# Mutating a nanobody against an MPN domain-containing protein

The target is an MPN domain-containing protein from Gammaproteobacteria. Its site combines strands bearing hydrophobic and acidic side chains with neighboring helices and loops.

Target sequence: MYDYELTLPTAAKQILEKAAEILADTYLRGDTYANPDKVKEYLRFKLGGLERETFAVMLLDNQNRLIDYVELFYGTIDAASIYPREVVKLTLKENAAAVILAHNHPSGIAEPSQADKHITERLKQALALVDIRILDHIIIGEDSVSFAERGLL

Starting nanobody: QVQLVETGGGLVQPGGSLRLSCTASGFSISFYTTNWVRQAPGKGLEWLSSILPIEGETLYADSVKGRFTISRDNAKNTLYLQMNSLQPDDTAVYFCAKSNTPGNIEDMNYWGQGTQVTVSS

Predicted complex (target, then binder):
């Protein structure tokens, strides 16, 4: 049995989120593709240390500039808890041209699971129908893993 | 243009109840964390409650858990706070706020104007 609780932000998490906003304003409101290490650093500040699995979307415009970062799903990441329809609706509502997907593994092990690979492929197919590209899916654990760098996209 | 407008504040006697509303425009509350925060006279901001995107899981500060209930109506794009068992130290300006993460006042990027709640005999 495990004790599961959505925790309130700590002082440390608040500091990391402010640092993430500085990174976003400095590097990601411009061309995010020019700064892949800054994308990983931003996501580490946002998702690192969270006790609960969290699935987030970085919404990008047609010049790959960060429009917004949204934590959309919480809890175990699998086909039953991630809704491609809702991701599509969000991207259209916010007029995104591309996305970077992200989630954390509270275990610390950032290796992609089969469920991670499966949901990424489902989202890629769904977003492709509406001309929205997935530029990457980044998993945050003790280290960060990029699907794009691993050839998994 | 993102806007949040709180209504429903007022004067209530100790032990009473009040329901606050927050109508959002310029974004859909179904995709973002929405929050209630209050500021008592001479005090800083205090996070009270959040409702998460999509499935609408709710979170509460210990100070209000069991007495306050956050809810939303996605069709009306409206967030609610039902406040029961109100006491004088609940007197504050109550704000709703949009954020991309729960419970972090630093991430609340759009705020309503606030509505005054006063609990006194």
């Amino acid at each position: 049995m495990y004790d599961y609780e959505l925790t309130l932000p700590t002082a440390a998490k608040q500091i990391l989120e402010k640092a993430a906003e500085i990174l976003a304003d400095t590097y990601l409101r411009g061309d995010t593709y020019a700064n892949p290490d800054k994308v990983k650093e931003y996501l580490r500040f946002k998702l690192g240390g969270l006790e609960r699995e969290t699935f987030a979307v970085m919404l990008l415009d047609n010049q790959n500039r960060l429009i917004d970062y949204v934590e959309l799903f919480y809890g175990t990441i699998d086909a039953a808890s991630i809704y491609p329809r809702e991701v599509v609706k969000l991207t259209l509502k916010e007029n995104a041209a591309a996305v970077i997907l992200a989630h954390n593994h509270p275990s610390g092990i950032a290796e992609p699971s089969q469920a991670d690979k499966h949901i990424t492929e489902r989202l890629k197919q769904a977003l492709a129908l509406v001309d929205i590209r997935i530029l990457d899916h980044i998993i945050i654990g003790e280290d960060s893993v990029s699907f794009a760098e691993r050839g998994l996209l | 243009q993102v806007q949040l407008v709180e209504t429903g504040g007022g004067l209530v006697q100790p032990g009473g109840s009040l329901r606050l509303s927050c109508t959002a425009s310029g974004f859909s509350i179904s995709f973002y964390t929405t929050n209630w925060v209050r500021q008592a006279p001479g005090k800083g901001l205090e996070w009270l409650s959040s409702i998460l995107p999509i499935e609408g899981e709710t979170l509460y500060a210990d100070s209000v858990k069991g007495r306050f209930t956050i809810s939303r109506d996605n069709a009306k794009n409206t967030l609610y706070l039902q406040m029961n068992s109100l006491q004088p130290d609940d007197t504050a300006v109550y704000f709703c706020a949009k954020s991309n993460t729960p419970g972090n006042i630093e991430d609340m990027n759009y705020w309503g104007q606030g509505t005054q709640v006063t609990v006194s005999s």

All structures and outcomes here are computed, and none has been tested experimentally. Numbering runs sequentially along each chain rather than by an antibody scheme. Each variant mutates the template, the best nanobody so far.

## F31I

What happens when CDR1's F31 becomes isoleucine?

Result: F31I ranks worse than the template. Phenylalanine lies against target E86, K89 and L90, while isoleucine misses E86, suggesting that the ring's reach matters. Binder N100 gains contact with target V70, but binder E55 stops packing against target Y83, and binder E106 loses its salt bridge to target K18.

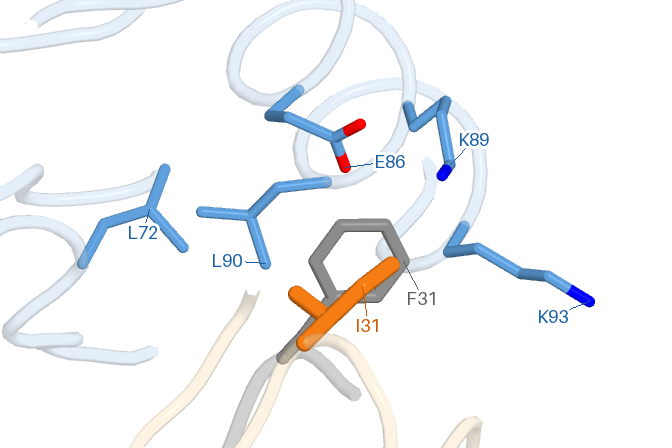
F31I, with the old side chain gray, the new one orange, and target E86, K89 and L90 blue. In every panel, a dashed line is a polar contact in that particular model; the text follows the consensus of the predictions, so the two can differ.

## N104V

How does valine fare in place of CDR3's polar N104?

Result: N104V ranks about the same, so the template stays. The side chain trades target P9 for K13. Binder Y32 gains a hydrogen bond to target D68, while binder E106 loses its salt bridge to target K18. These changes may offset each other.

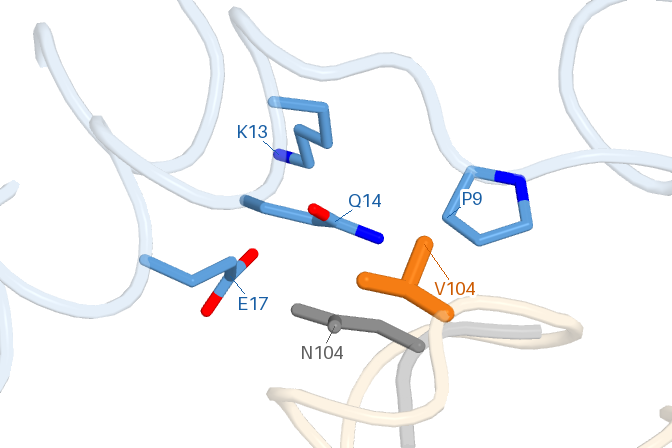
N104V with target P9, K13, Q14 and E17.

## T101S

Does removing a methyl group from CDR3's T101 matter?

Result: T101S is computed to be favorable and enters the template. Both threonine and serine rest against target E71, so the contacts do not explain the gain.

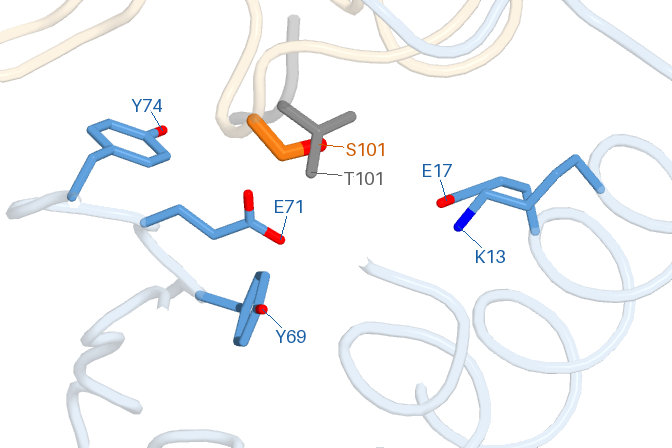
T101S with target Y69, E71 and Y74.

## P102L

What follows from replacing CDR3's rigid P102 with leucine?

Result: P102L ranks better and is carried forward. Proline contacts target L6 and Y74. Leucine keeps Y74 and adds a hydrogen bond to it through the binder backbone, a plausible benefit of replacing proline, which has no backbone NH.

The nanobody also moves, bringing its F31 against target L72 and its P53 against target Y74. Binder L59 and N104 leave target L6 and P9, respectively, and binder D107 loses its salt bridge to target K46.

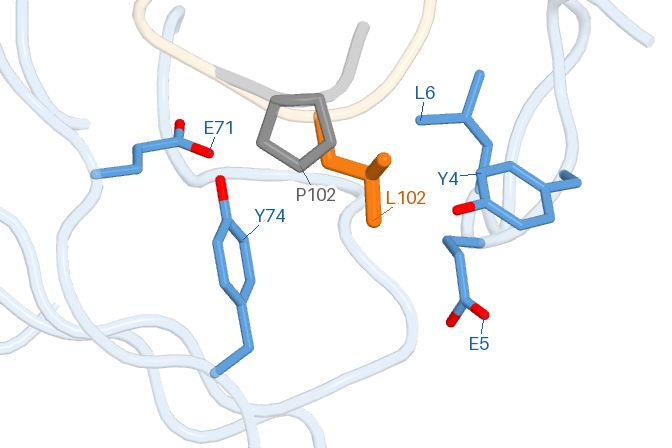
P102L with target L6, E71 and Y74.

## I54L

How does CDR2's I54 compare with its isomer, leucine?

Result: I54L is computed to be unfavorable. Isoleucine touches target L72, F73, Y83 and E86. Leucine retains all but Y83, and binder E55 also stops packing against that ring. The different branching may fit this patch less well.

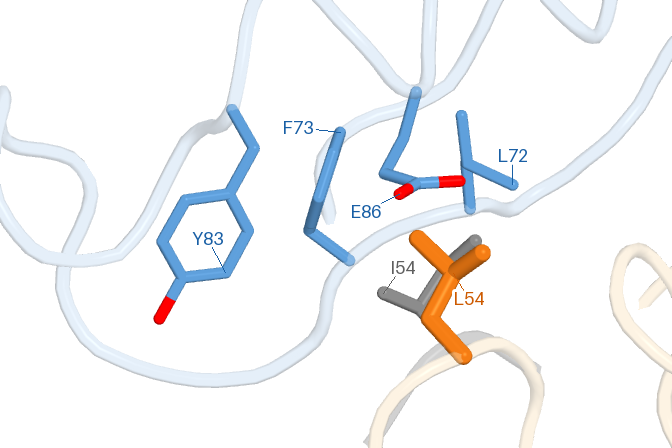
I54L with target L72, F73, Y83 and E86.

## T33F

What does an aromatic ring do in place of CDR1's T33?

Result: With T33F, the design ranks worse. Threonine only grazes target Y74. Phenylalanine settles against it, but binder L102 loses its own packing there, so the ring appears to compete with an existing contact.

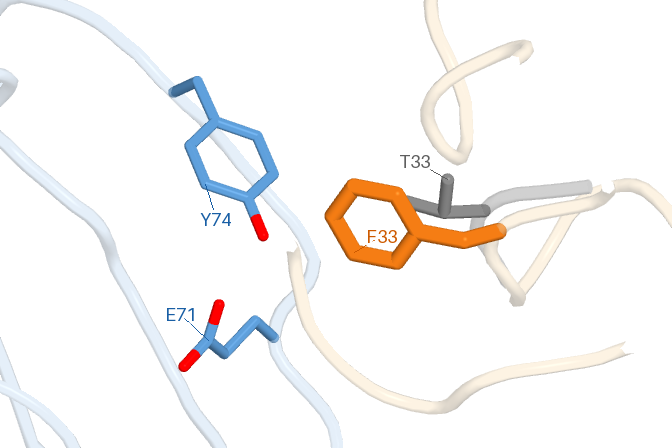
T33F with target E71 and Y74.

## L52F

How does the interface respond when CDR2's L52 becomes phenylalanine?

Result: L52F ranks far worse. Leucine sits against target Y74, while phenylalanine also reaches target R52 and the nanobody repositions. The extra bulk probably disturbs the surrounding fit.

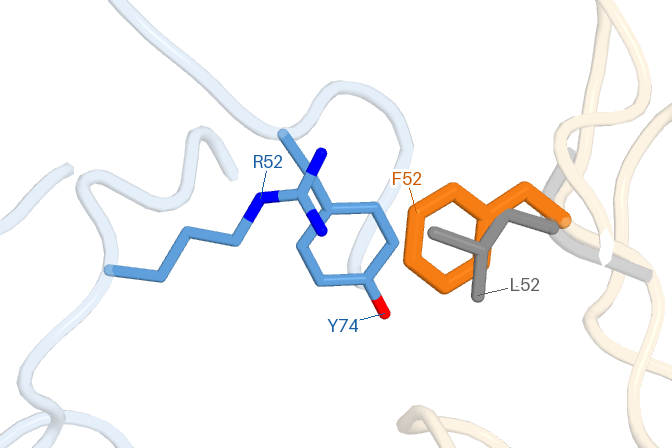
L52F with target R52 and Y74.

## L59Y

What comes of exchanging CDR2's L59 for tyrosine?

Result: The L59Y mutation is computed to be unfavorable. Tyrosine preserves leucine's contact with target Y4, adds target Y2 and hydrogen-bonds to target R52. These richer contacts leave the decline unexplained.

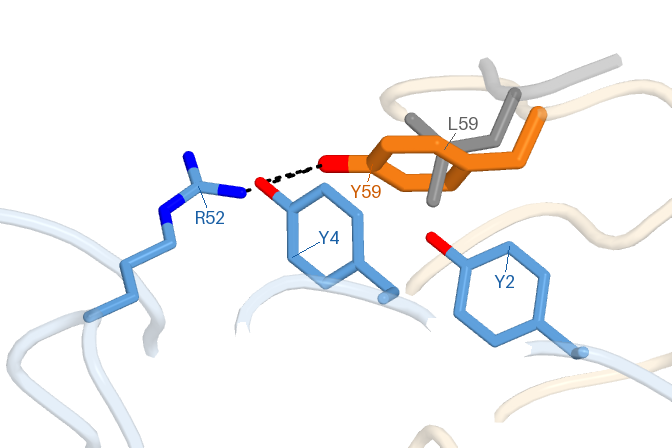
L59Y with target Y2, Y4 and R52.

## I54Q

How does polar glutamine fare at binder position 54?

Result: I54Q is computed to be roughly neutral and is not adopted. Like leucine, glutamine keeps target L72, F73 and E86, while both it and binder E55 lack packing against target Y83. That loss alone therefore cannot explain why I54L ranks worse, and the position does not seem to require a purely hydrophobic residue.

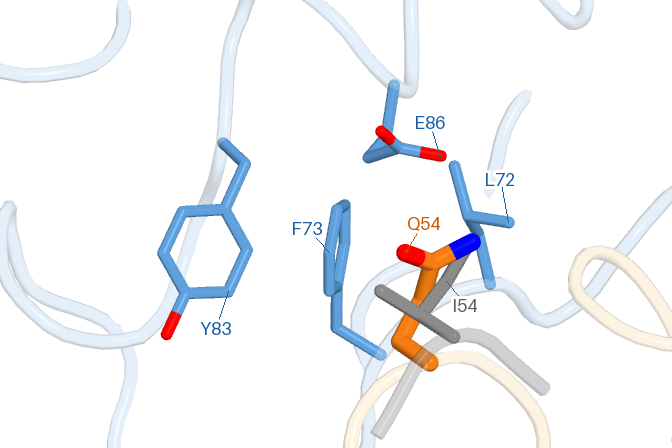
I54Q with target L72, F73, Y83 and E86.

## N104V with S101 and L102

What does N104V do now that the template carries T101S and P102L?

Result: This time N104V ranks better and joins the template. Asparagine now contacts target Y2, whereas valine again meets target K13, whose long hydrocarbon stem can suit a nonpolar neighbor. The earlier CDR3 mutations have probably changed what the exchange costs or gains.

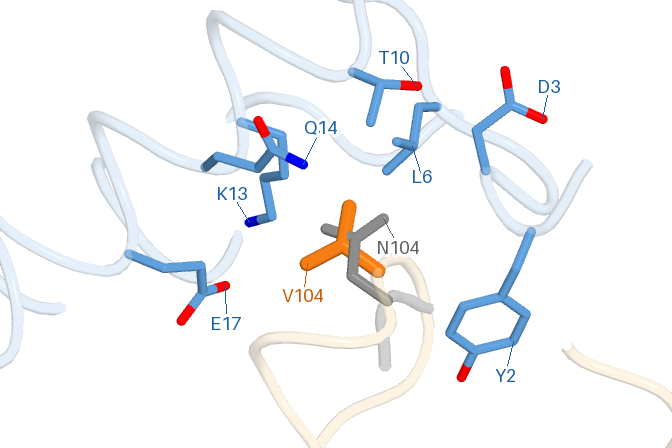
N104V with target Y2, K13, Q14 and E17.

## S50F

What happens when CDR2's small S50 becomes phenylalanine?

Result: S50F is computed to be strongly unfavorable. Serine makes only glancing contact with target Y2, and the variant cannot be placed reliably on the target. There may be no room for a ring here.

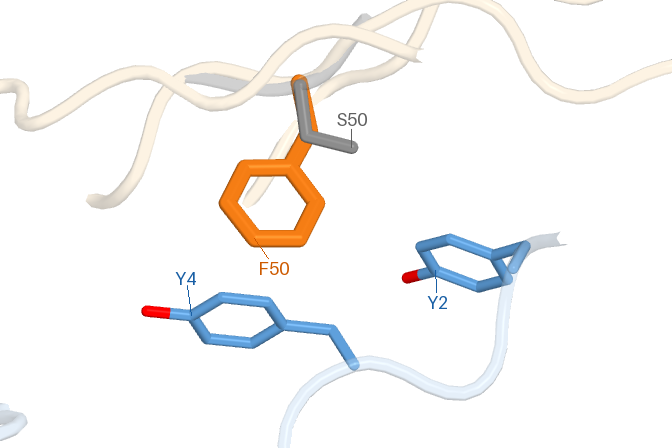
S50F overlaid on the template's pose, with target Y2 and Y4.

## S101D

How does a negative charge fare at binder position 101?

Result: S101D ranks far worse. In the template, serine hydrogen-bonds to target K46 and lies against target E71. The variant yields no dependable complex. Aspartate could in principle pair with the lysine, but repulsion from E71 or its larger size may outweigh that.

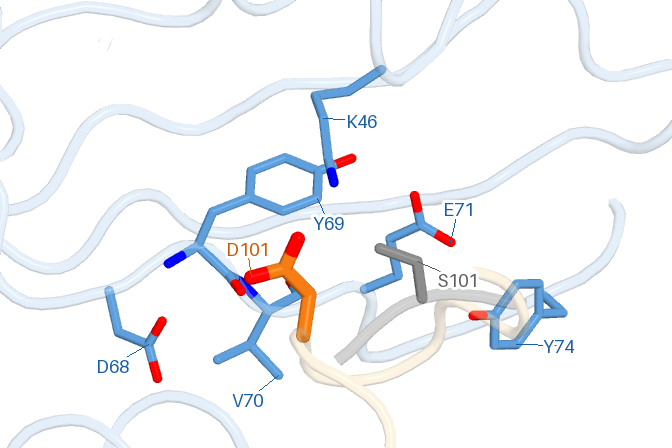
S101D overlaid on the template's pose, with target K46, D68 and E71.

## P53M

What follows from replacing CDR2's P53 with flexible methionine?

Result: The P53M variant ranks far worse. Proline nestles against target L72 and Y74, and with methionine the nanobody's placement becomes uncertain. This proline may hold CDR2 in a shape that suits the target strand.

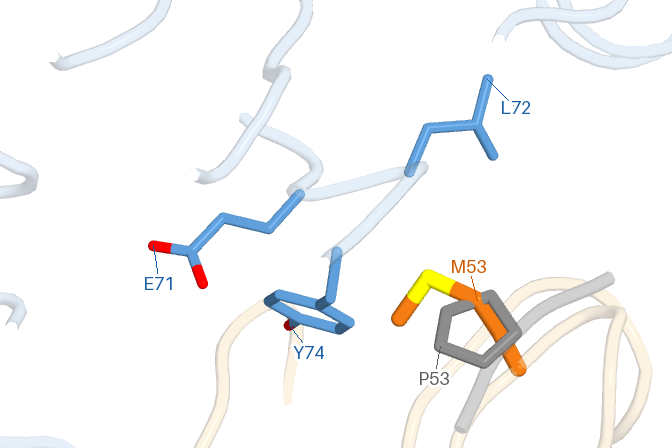
P53M with target E71, L72 and Y74.

## L59G

What does removing the side chain of binder L59 do?

Result: L59G is computed to be unfavorable. Packing against target Y4 disappears, and glycine merely brushes target L6. The nanobody shifts, and its D107 regains the salt bridge to target K46. Since tyrosine also ranks worse, a medium-sized side chain may fit best.

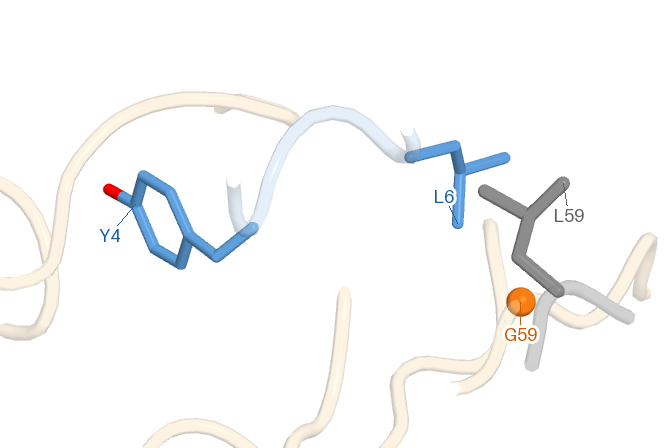
L59G with target Y4 and L6.

## L102Q

How does glutamine compare with leucine at binder position 102?

Result: L102Q ranks worse. In the template, leucine lies against target Y2 and Y74, and its backbone hydrogen-bonds to target E71 and Y74. Glutamine touches target Y4 and Y74 and hydrogen-bonds to Y4, but gives up Y2 and those backbone bonds. Binder F31 also leaves target L72.

These losses apparently outweigh binder V104's new contact with target E17 and binder D107's salt bridge to target K46.

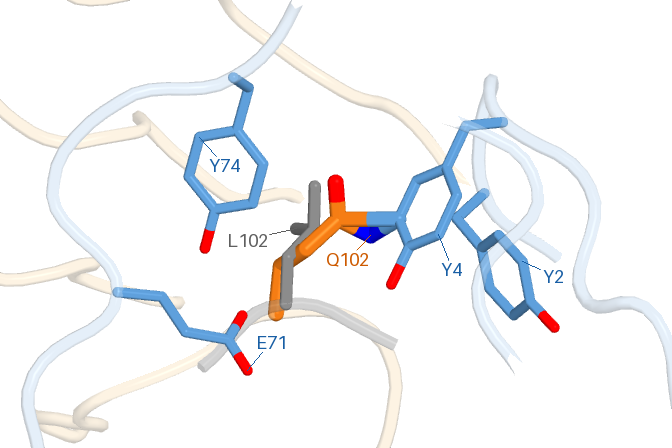
L102Q with target Y2, Y4, E71 and Y74.

## N100G

What happens when CDR3's N100 becomes glycine?

Result: N100G is computed to be highly unfavorable. Asparagine hydrogen-bonds to target D68 and the backbone of target Y69, while its own backbone pairs with that of target E71. No trustworthy arrangement emerges for the variant. Losing the side-chain amide and loosening the loop probably removes an anchor.

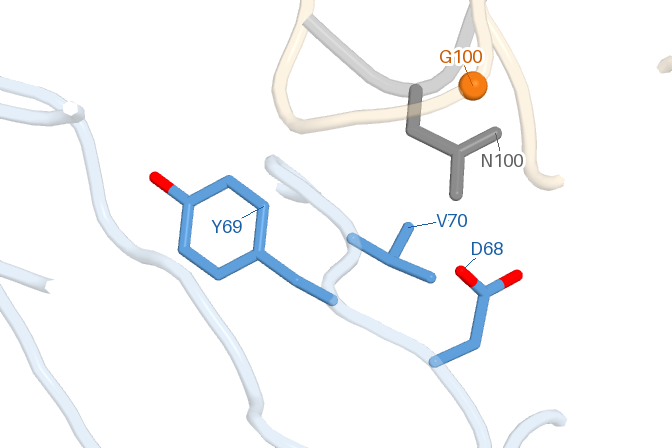
N100G overlaid on the template's pose, with target D68, Y69 and V70.

## What the target wants from a binder

The best design carries T101S, P102L and N104V. It ranks far better than the start, and its interface is predicted with confidence.

Final nanobody: QVQLVETGGGLVQPGGSLRLSCTASGFSISFYTTNWVRQAPGKGLEWLSSILPIEGETLYADSVKGRFTISRDNAKNTLYLQMNSLQPDDTAVYFCAKSNSLGVIEDMNYWGQGTQVTVSS

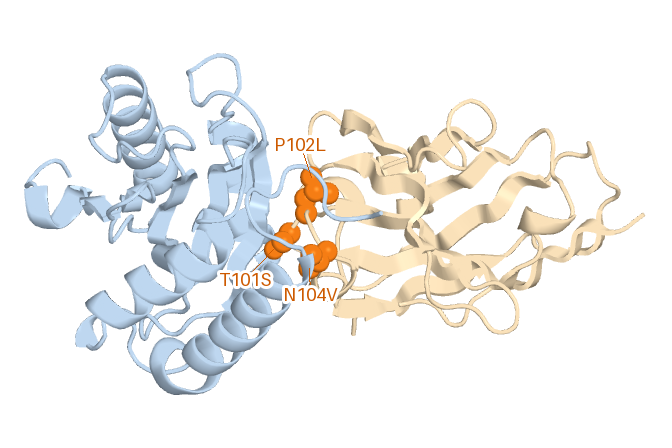
The whole final complex, with the target pale blue, the binder pale orange, and the T101S, P102L and N104V side chains as orange spheres.

The predictions favor a CDR3 that hydrogen-bonds along the target strand from D68 to Y74. That means asparagine at binder position 100, a small, uncharged serine at 101, and leucine at 102 against target Y2 and Y74. With these in place, valine at 104 is favored beside target K13.

In CDR1, they favor aromatic F31 against target L72, K89 and L90. In CDR2, they favor L52 and P53 around target Y74, a small residue at 50, and leucine at 59 against target Y4. Position 54 accepts isoleucine or glutamine more readily than leucine. Binder Y32 hydrogen-bonds to target E94, and binder E57 forms a salt bridge with target R52, though no variant tests either.

The predictions argue against aromatic bulk at binder positions 33, 50, 52 and 59, aspartate at 101, glutamine at 102, methionine at 53, and glycine at 59 or 100. Overall, they favor a close fit around target Y74 and intact hydrogen bonds to its strand over simply adding contacts.